# Substitutions in a nanobody against quinol monooxygenase

The target is a quinol monooxygenase from Amycolatopsis, and the sequence shown may be one domain of it.

Target sequence: MTVAQIAYIRPKAGKEAEVEQLLRGLVDAARQEEGTLLYLLNKREDEFVFYEMFADLDALKVHSGNDALRGLVARADELLEGGITVDKVSYIDGAGRFN

Starting nanobody: DVQLVESGGGLVQAGGSLRVSCAASGRTDDTLLVGWFRQAPGKEREFVAAIFIISEVTYYADSVKGRFTISRDSAKNTVYLQMNSLKPEDTAVYYCAAVEDGRFFVLKRPDTYDYWGQGTQVTVSS

The predicted pose of the binder on its target:
């Protein structure tokens, strides 16, 4: 069953560029993960937002264990204001055309 | 409303092993992760280990890495901390704590955890 979630990441003042670079690294890791179906990095004024979809629970486990994400979680106190938020959501339907 | 109850603390000799348990009850469906913290007398509460409930990815403080193992039994809604090669400096009250889905968290910061157990004493004698 498809797994969907939304993550919110708010950099500390002065850390925005470093955090963005780390988050682009998460996207690079996701490109190598066969079971990661969608991994969109978005930004608004004070935070980054990921829209994430995984083929199944095992795919989520593979992604959750990758080095890039483990590195971000480990450095959250240094880099992030307030930390990380993860919203679990239920996938219903979607359409997409990239590029 | 999640209630967390620790058990399994006690007195153990240095080099020994002990397993503490964190049993969760109430509305546990919304739990993102469970962490273990410890507090020695006169010290601040410090991070020990955490497990994400769905993915089961684990994190450890450097001071316990390789000696402690956090794990989960989903059928019992229970998280365990297996503590091997115990040292006198591991003596502390051990607390489990949980973060709810949709809340901000920093893994190692106690003030970002939503629910806490009452603690269980672990004493390591030399």
């Amino acid at each position: 069953m498809t797994v969907a979630q939304i993550a919110y990441i708010r950099p500390k003042a002065g850390k925005e560029a470093e955090v963005e670079q780390l988050l682009r690294g998460l996207v690079d890791a996701a490109r190598q993960e066969e079971g990661t179906l969608l991994y969109l990095l978005n930004k608004r004024e004070d935070e980054f937002v990921f829209y994430e979809m995984f083929a199944d629970l095992d795919a989520l486990k593979v992604h959750s264990g990758n080095d890039a994400l483990r590195g971000l979680v480990a450095r959250a106190d240094e880099l992030l204001e307030g930390g990380i938020t993860v919203d679990k959501v239920s996938y219903i339907d979607g359409a997409g055309r990239f590029n | 409303d999640v209630q967390l109850v620790e058990s399994g603390g006690g007195l153990v000799q240095a080099g020994g092993s002990l397993r503490v348990s964190c049993a969760a009850s109430g509305r546990t469906d919304d739990t993102l992760l469970v962490g273990w913290f410890r507090q020695a007398p006169g010290k601040e509460r410090e991070f020990v280990a955490a497990i994400f409930i769905i993915s089961e990815v684990t994190y450890y403080a450097d001071s316990v890495k390789g000696r402690f193992t956090i794990s989960r039994d989903s059928a019992k809604n229970t998280v365990y901390l297996q503590m091997n090669s115990l040292k006198p400096e591991d003596t502390a009250v051990y607390y489990c704590a949980a973060v709810e889905d949709g809340r901000f968290f920093v893994l190692k910061r106690p003030d970002t955890y939503d629910y806490w157990g009452q603690g269980t004493q672990v004493t390591v004698s030399s």

The site on the target combines a helical surface between Leu57 and Asp77, a loop from Glu81 to Ile84, and strand residues Gln5 and Thr85 to Lys88. The nanobody meets it mainly through the binding loops CDR2 and CDR3. Residues are numbered sequentially along each chain, not by an antibody scheme. Every structure and binding outcome here is computed, and none comes from an experiment.

## Round 1: Thr58→Asp

Problem: What happens when the binder's Thr58, in CDR2, becomes a negatively charged aspartate?

Solution: Predicted binding is about the same, so the starting design stays. Both residues form a backbone hydrogen bond to the target's Arg70, and aspartate adds a salt bridge to it. The cost of drawing both charges away from water may cancel that attraction.

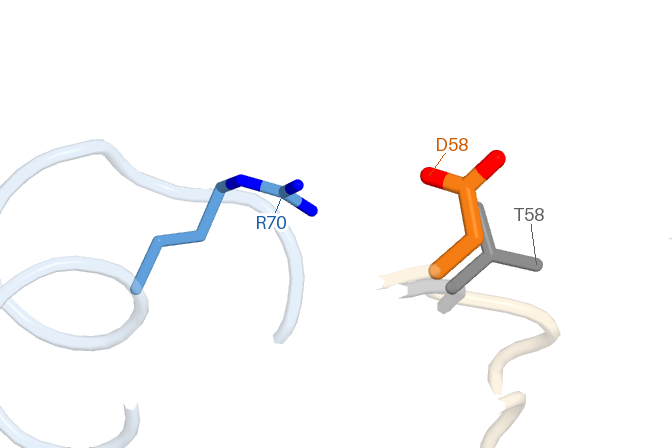
Thr58→Asp beside the target's Arg70, with the old side chain in gray, the new one in orange and the target residue in blue. Here and below, any dashes link polar atoms that lie close in one sampled model; the discussion ignores those that don't recur across predictions.

## Round 2: Tyr59→Arg

Problem: How does the binder fare with arginine in place of CDR2's Tyr59?

Solution: It is predicted to bind far more weakly, and tyrosine is retained. Tyr59 rests against the target's Arg70 and Val73, whereas the variant cannot be placed reliably. Losing the ring and bringing a positive charge near Arg70 are plausible causes.

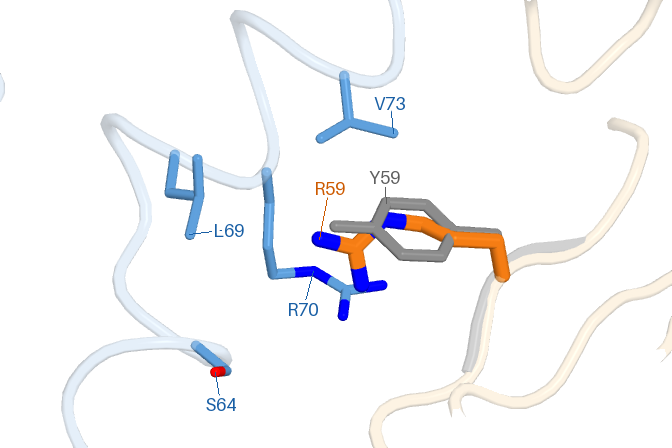
Tyr59→Arg overlaid on the earlier design's pose, with target residues Ser64, Leu69, Arg70 and Val73.

## Round 3: Phe105→Thr

Problem: In the binder's CDR3, Phe105 becomes a small, polar threonine. What follows?

Solution: This variant is predicted to bind much more weakly and is dropped. Phe105 lies against the target's Ile84, and their backbones share a hydrogen bond. No dependable binding arrangement emerges with threonine, suggesting that the ring helps anchor CDR3.

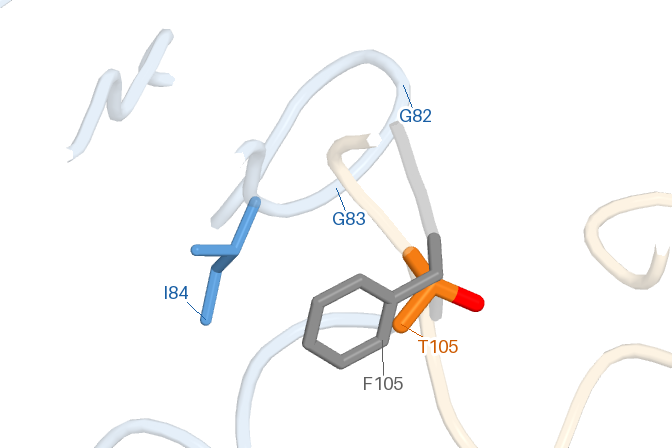
Phe105→Thr overlaid on the earlier design's pose, with target residues Gly82, Gly83 and Ile84.

## Round 4: Ser55→Glu

Problem: What is the effect of replacing CDR2's Ser55 with a longer, acidic glutamate?

Solution: The nanobody is predicted to bind far more tightly and becomes the best design so far. Serine touches the target's Lys61, while glutamate lies along Leu60 and Ser64 and forms a salt bridge with Lys88. Its length and charge appear to let it link the target's helix and strand. Elsewhere, the binder's Phe104 gains contact with target Gly83, and its Leu32 loses contact with target Val86.

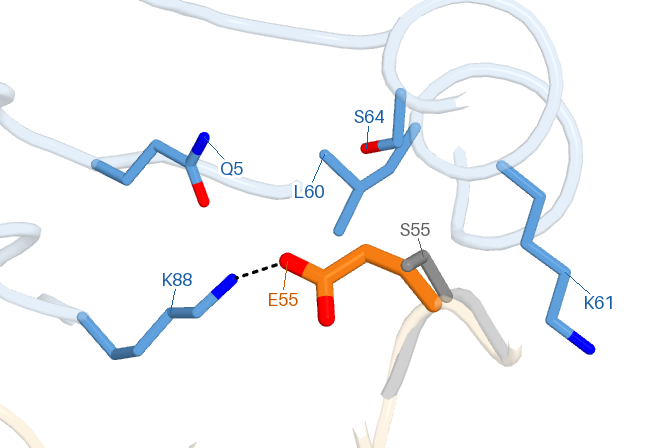
Ser55→Glu among target residues Gln5, Leu60, Lys61, Ser64 and Lys88.

## Round 5: Phe105→Leu

Problem: With Glu55 in place, what does hydrophobic leucine do at the binder's position 105?

Solution: Predicted binding is far weaker, so Phe105 stays. Phenylalanine's packing and backbone hydrogen bond with the target's Ile84 give way to glancing contacts with Ala76, Gly82, Gly83 and Ile84. The binder's neighboring Phe104 also loses contact with target Arg10 and Gly83. Hydrophobicity alone seems insufficient here.

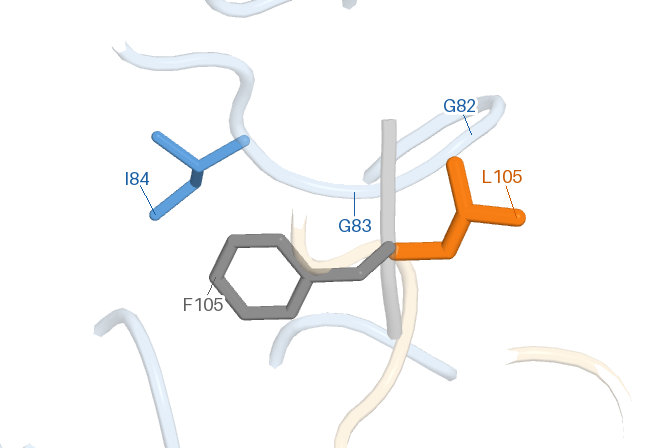
Phe105→Leu beside target residues Gly82, Gly83 and Ile84.

## Round 6: Thr58→Ile

Problem: How does binding respond when CDR2's Thr58 becomes a nonpolar isoleucine?

Solution: The variant is predicted to bind about as tightly as the best design so far and is not adopted. The hydrogen bond to the target's Arg70 persists, and because it uses the binder's backbone, the side chain probably matters little. Binder Glu56 gains contact with target Lys61, while binder Phe104 loses contact with target Arg10.

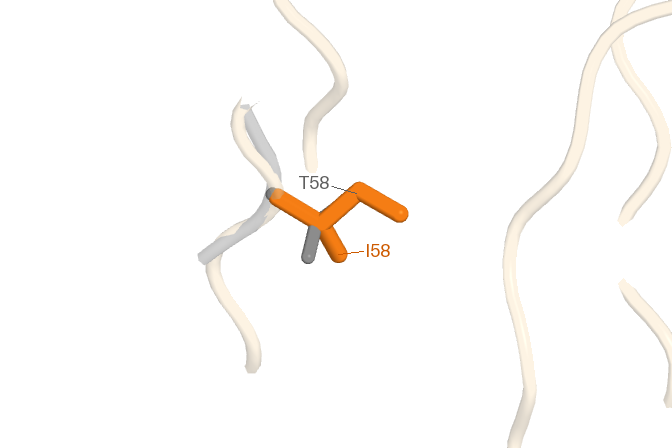
Thr58→Ile, with no target residue near enough to be drawn.

## Round 7: Phe104→Gln

Problem: CDR3's aromatic Phe104 is exchanged for polar glutamine. What is the result?

Solution: The new design is predicted to bind more tightly, and Gln104 is carried forward. Phenylalanine spreads over the target's Tyr8, Arg10 and Gly82 to Thr85. Glutamine keeps only the contacts with Gly82 and Gly83 but adds a hydrogen bond to the backbone of Glu81. Glycines leave a loop's polar backbone accessible, which may suit an amide better than a ring.

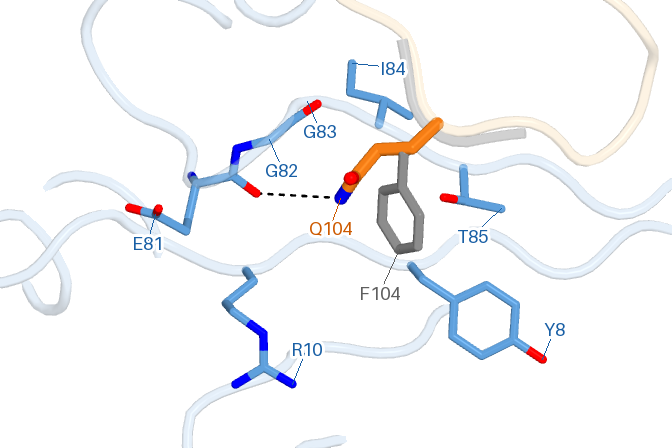
Phe104→Gln with target residues Tyr8, Arg10 and Glu81 to Thr85.

## Round 8: Phe105→Ile

Problem: Next to Gln104, what comes of changing the binder's Phe105 to isoleucine?

Solution: The substitution is rejected, as the variant is predicted to bind much more weakly. Isoleucine preserves both the packing and the backbone hydrogen bond with the target's Ile84, but its neighbors suffer. Binder Gly102 loses its backbone hydrogen bond with target Val86, and binder Gln104 loses its hold on target Glu81 and Gly83. The ring may therefore position the surrounding loop.

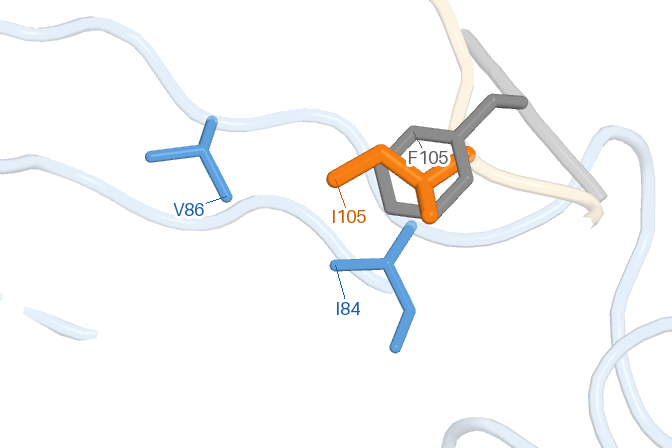
Phe105→Ile beside target residues Ile84 and Val86.

## Round 9: Tyr59→Glu

Problem: What does an acidic glutamate do in place of CDR2's Tyr59?

Solution: It leaves predicted binding far weaker, and Tyr59 remains. Glutamate forms a salt bridge with the target's Arg70 but gives up tyrosine's packing against Arg70 and Val73. The charge pair apparently cannot replace that broad contact, even with a new hydrogen bond from binder Asp101 to the backbone of target Lys88.

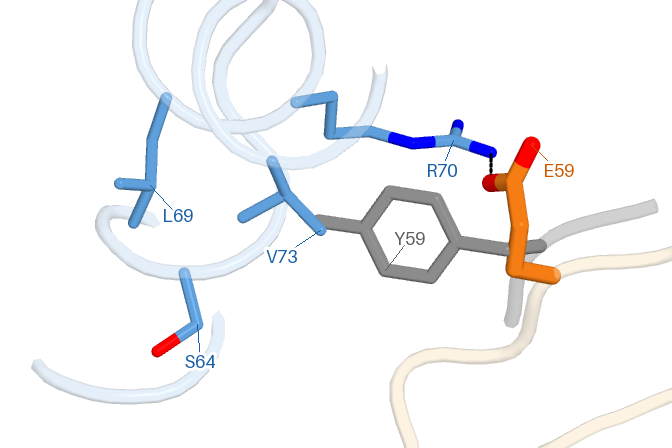
Tyr59→Glu with target residues Ser64, Leu69, Arg70 and Val73.

## Round 10: Arg109→Phe

Problem: How does the design fare when CDR3's Arg109 becomes an uncharged phenylalanine?

Solution: Predicted binding is essentially unchanged, and Arg109 is kept. Phenylalanine still leans on the target's Asp77 but cannot reproduce arginine's salt bridge. The binder's Lys108 now pairs with Asp77 instead, which may compensate.

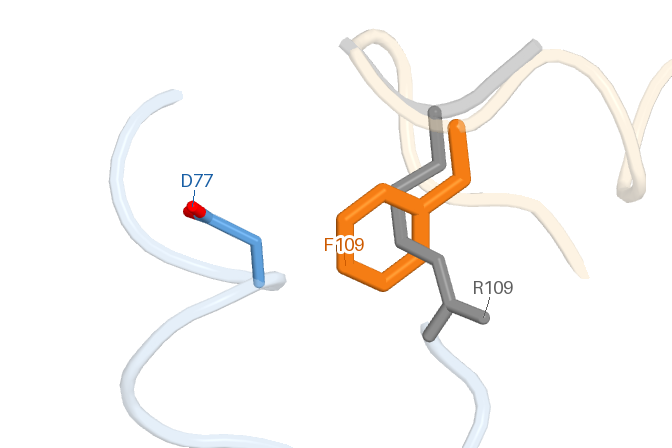
Arg109→Phe beside the target's Asp77.

## Round 11: Tyr59→Lys

Problem: A flexible, positively charged lysine replaces the binder's Tyr59. What happens?

Solution: This design is predicted to bind far more weakly and is set aside. Where tyrosine covers the target's Arg70 and Val73, lysine yields no trustworthy model of the complex. Repulsion from Arg70 may contribute, but glutamate also does poorly, so the missing ring is the likelier common cause.

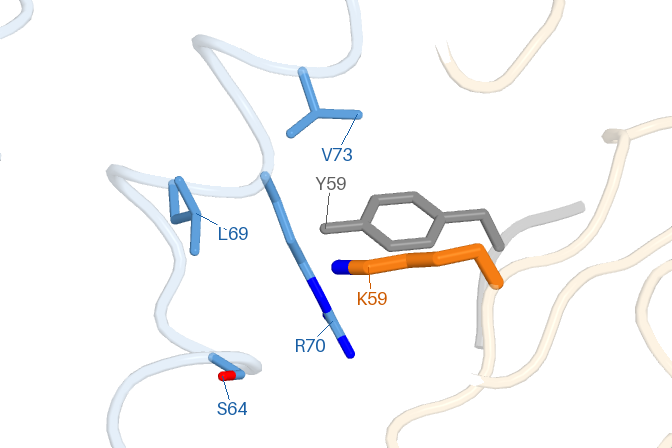
Tyr59→Lys overlaid on the earlier design's pose, with target residues Ser64, Leu69, Arg70 and Val73.

## Round 12: Glu55→Gln

Problem: What follows when CDR2's Glu55 becomes glutamine, which is similar in size but neutral?

Solution: With glutamine, the nanobody is predicted to bind more weakly, so Glu55 stays. Contacts with the target's Leu60 and Ser64 survive, but the salt bridge to Lys88 disappears. Since the shape hardly changes, the comparison suggests that the charge itself contributes.

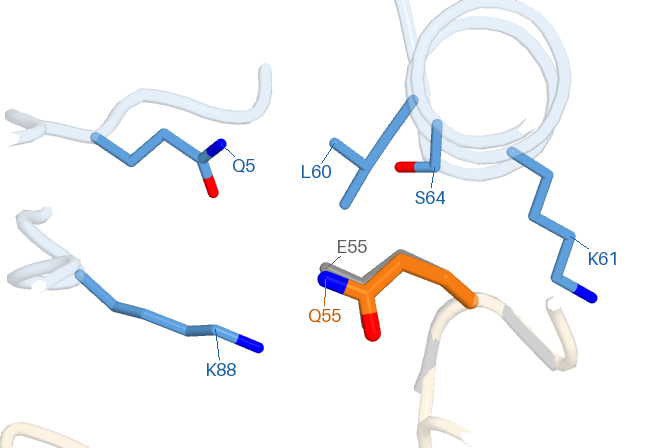
Glu55→Gln among target residues Gln5, Leu60, Lys61, Ser64 and Lys88.

## Round 13: Arg109→Lys

Problem: What is the effect of swapping CDR3's Arg109 for lysine, another basic residue?

Solution: The two versions are predicted to bind about equally, and arginine remains. Lysine makes the same contact and salt bridge with the target's Asp77, so either positive group seems to serve. Binder Asp101 also gains a hydrogen bond to the backbone of target Lys88, without evident benefit.

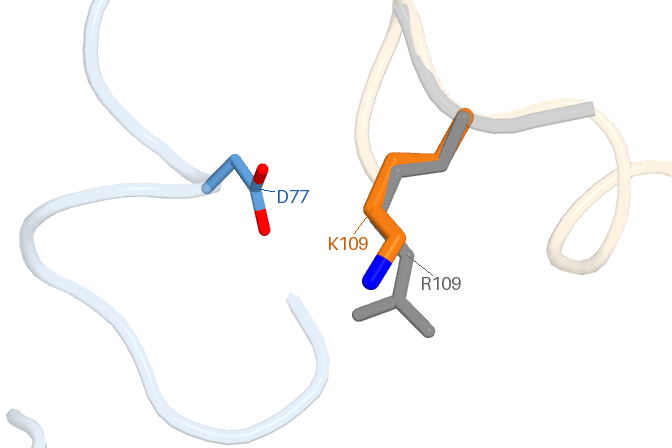
Arg109→Lys beside the target's Asp77.

## Round 14: Tyr59→Arg

Problem: How does arginine at position 59 fare now that the binder carries Glu55 and Gln104?

Solution: Once again, the variant is predicted to bind far more weakly and is discarded. Tyrosine's fit against the target's Arg70 and Val73 gives way to an uncertain placement of the binder. The gains elsewhere apparently cannot make up for this substitution.

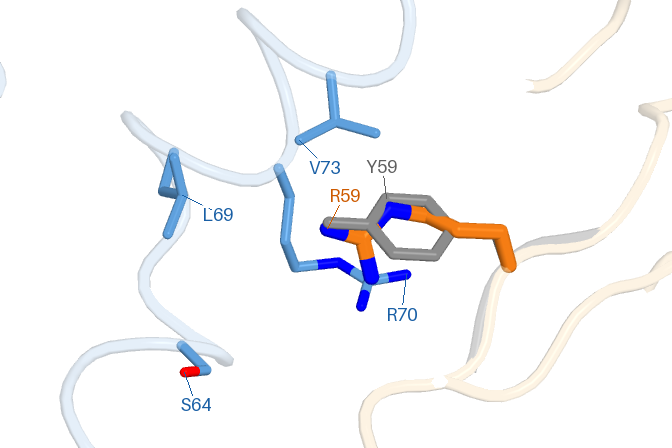
Tyr59→Arg overlaid on the earlier design's pose, with target residues Ser64, Leu69, Arg70 and Val73.

## Round 15: Leu107→Ile

Problem: CDR3's Leu107 becomes its isomer, isoleucine. How does binding respond?

Solution: Predicted binding holds steady, and leucine is retained. Both side chains touch the target's Val73, so this hydrophobic contact seems to tolerate a shift in branching.

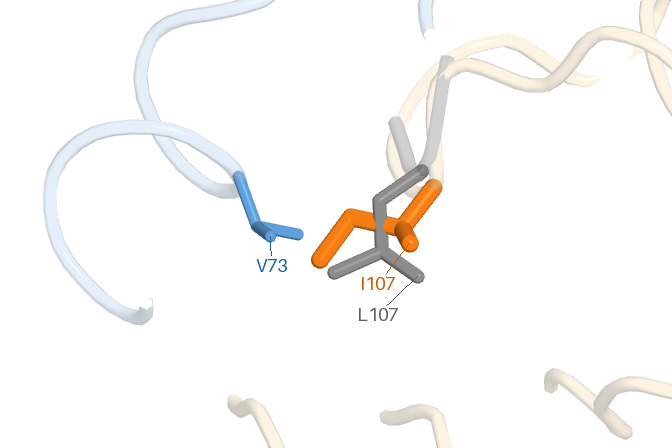
Leu107→Ile beside the target's Val73.

## Round 16: Asp101→Asn

Problem: What happens when CDR3's Asp101 becomes its neutral counterpart, asparagine?

Solution: The result is predicted to bind more tightly and becomes the best design so far. Aspartate touches the target's Lys88. Asparagine keeps that contact, adds one with Asp87 and hydrogen-bonds to the Lys88 backbone. In CDR1, binder Leu32 also settles against target Val86 and Lys88.

Aspartate makes a similar hydrogen bond in round 13 without a gain, so that bond alone is an unlikely explanation. Removing a negative charge beside the target's Asp87 may allow a closer fit.

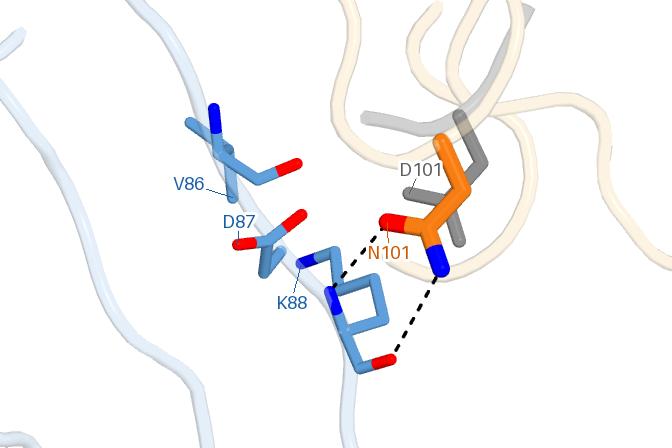
Asp101→Asn with target residues Val86, Asp87 and Lys88.

## Round 17: Glu55→Ser

Problem: With Asn101 and Gln104 present, what comes of returning the binder's Glu55 to serine?

Solution: The reverted design is predicted to bind more weakly, so glutamate is kept. Serine touches the target's Leu60 and Lys61 but lacks the Ser64 contact and the Lys88 salt bridge. A new contact between binder Ile54 and target Lys88 does not appear to offset the loss.

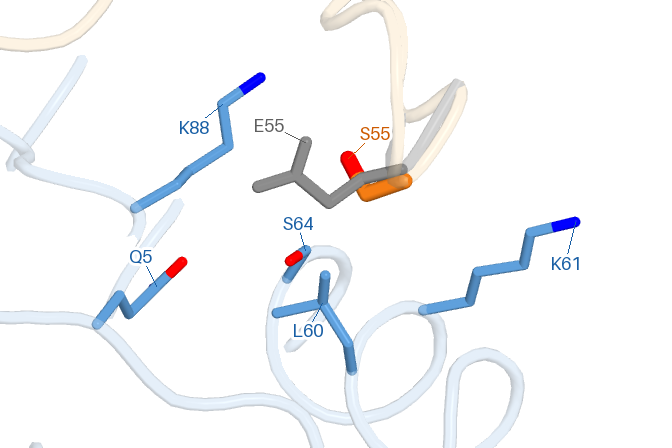
Glu55→Ser among target residues Gln5, Leu60, Lys61, Ser64 and Lys88.

## Ser55→Glu + Asp101→Asn + Phe104→Gln

The best design overall comes from round 16 and carries these three substitutions. It is predicted to bind far more tightly than the starting nanobody, and its interface is modelled with confidence.

Final sequence: DVQLVESGGGLVQAGGSLRVSCAASGRTDDTLLVGWFRQAPGKEREFVAAIFIIEEVTYYADSVKGRFTISRDSAKNTVYLQMNSLKPEDTAVYYCAAVENGRQFVLKRPDTYDYWGQGTQVTVSS

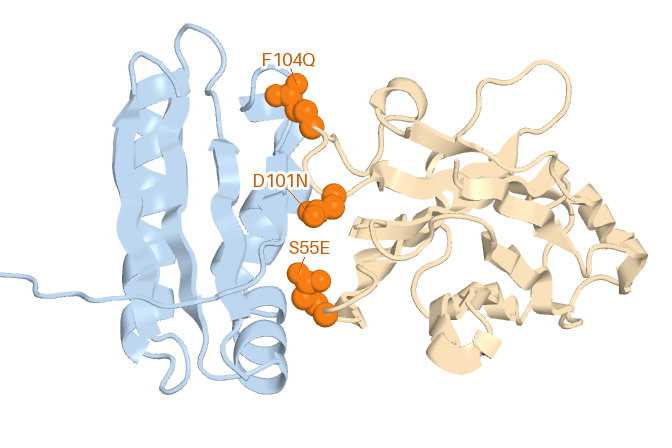
The whole complex, with the target in pale blue, the binder in pale orange and the side chains of Glu55, Asn101 and Gln104 as orange spheres.

## What this target wants from a binder

The predictions favor two aromatic anchors on the binder: Tyr59 against the target's Arg70 and Val73, and Phe105 against its Ile84. Backbone hydrogen bonds from binder Gly102 and Phe105 to target Val86 and Ile84 line CDR3 up with the site.

Around these anchors, they favor well-placed polar groups: glutamate at binder position 55 to reach target Lys88, a neutral amide at 101 beside target Asp87, and glutamine at 104 to meet the backbone of target Glu81. Binder positions 58, 107 and 109 tolerate the substitutions tried, with no clear gain.

The predictions argue against charged replacements for Tyr59, even one that adds a salt bridge, against smaller nonaromatic replacements for Phe105, and against removing the negative charge from Glu55.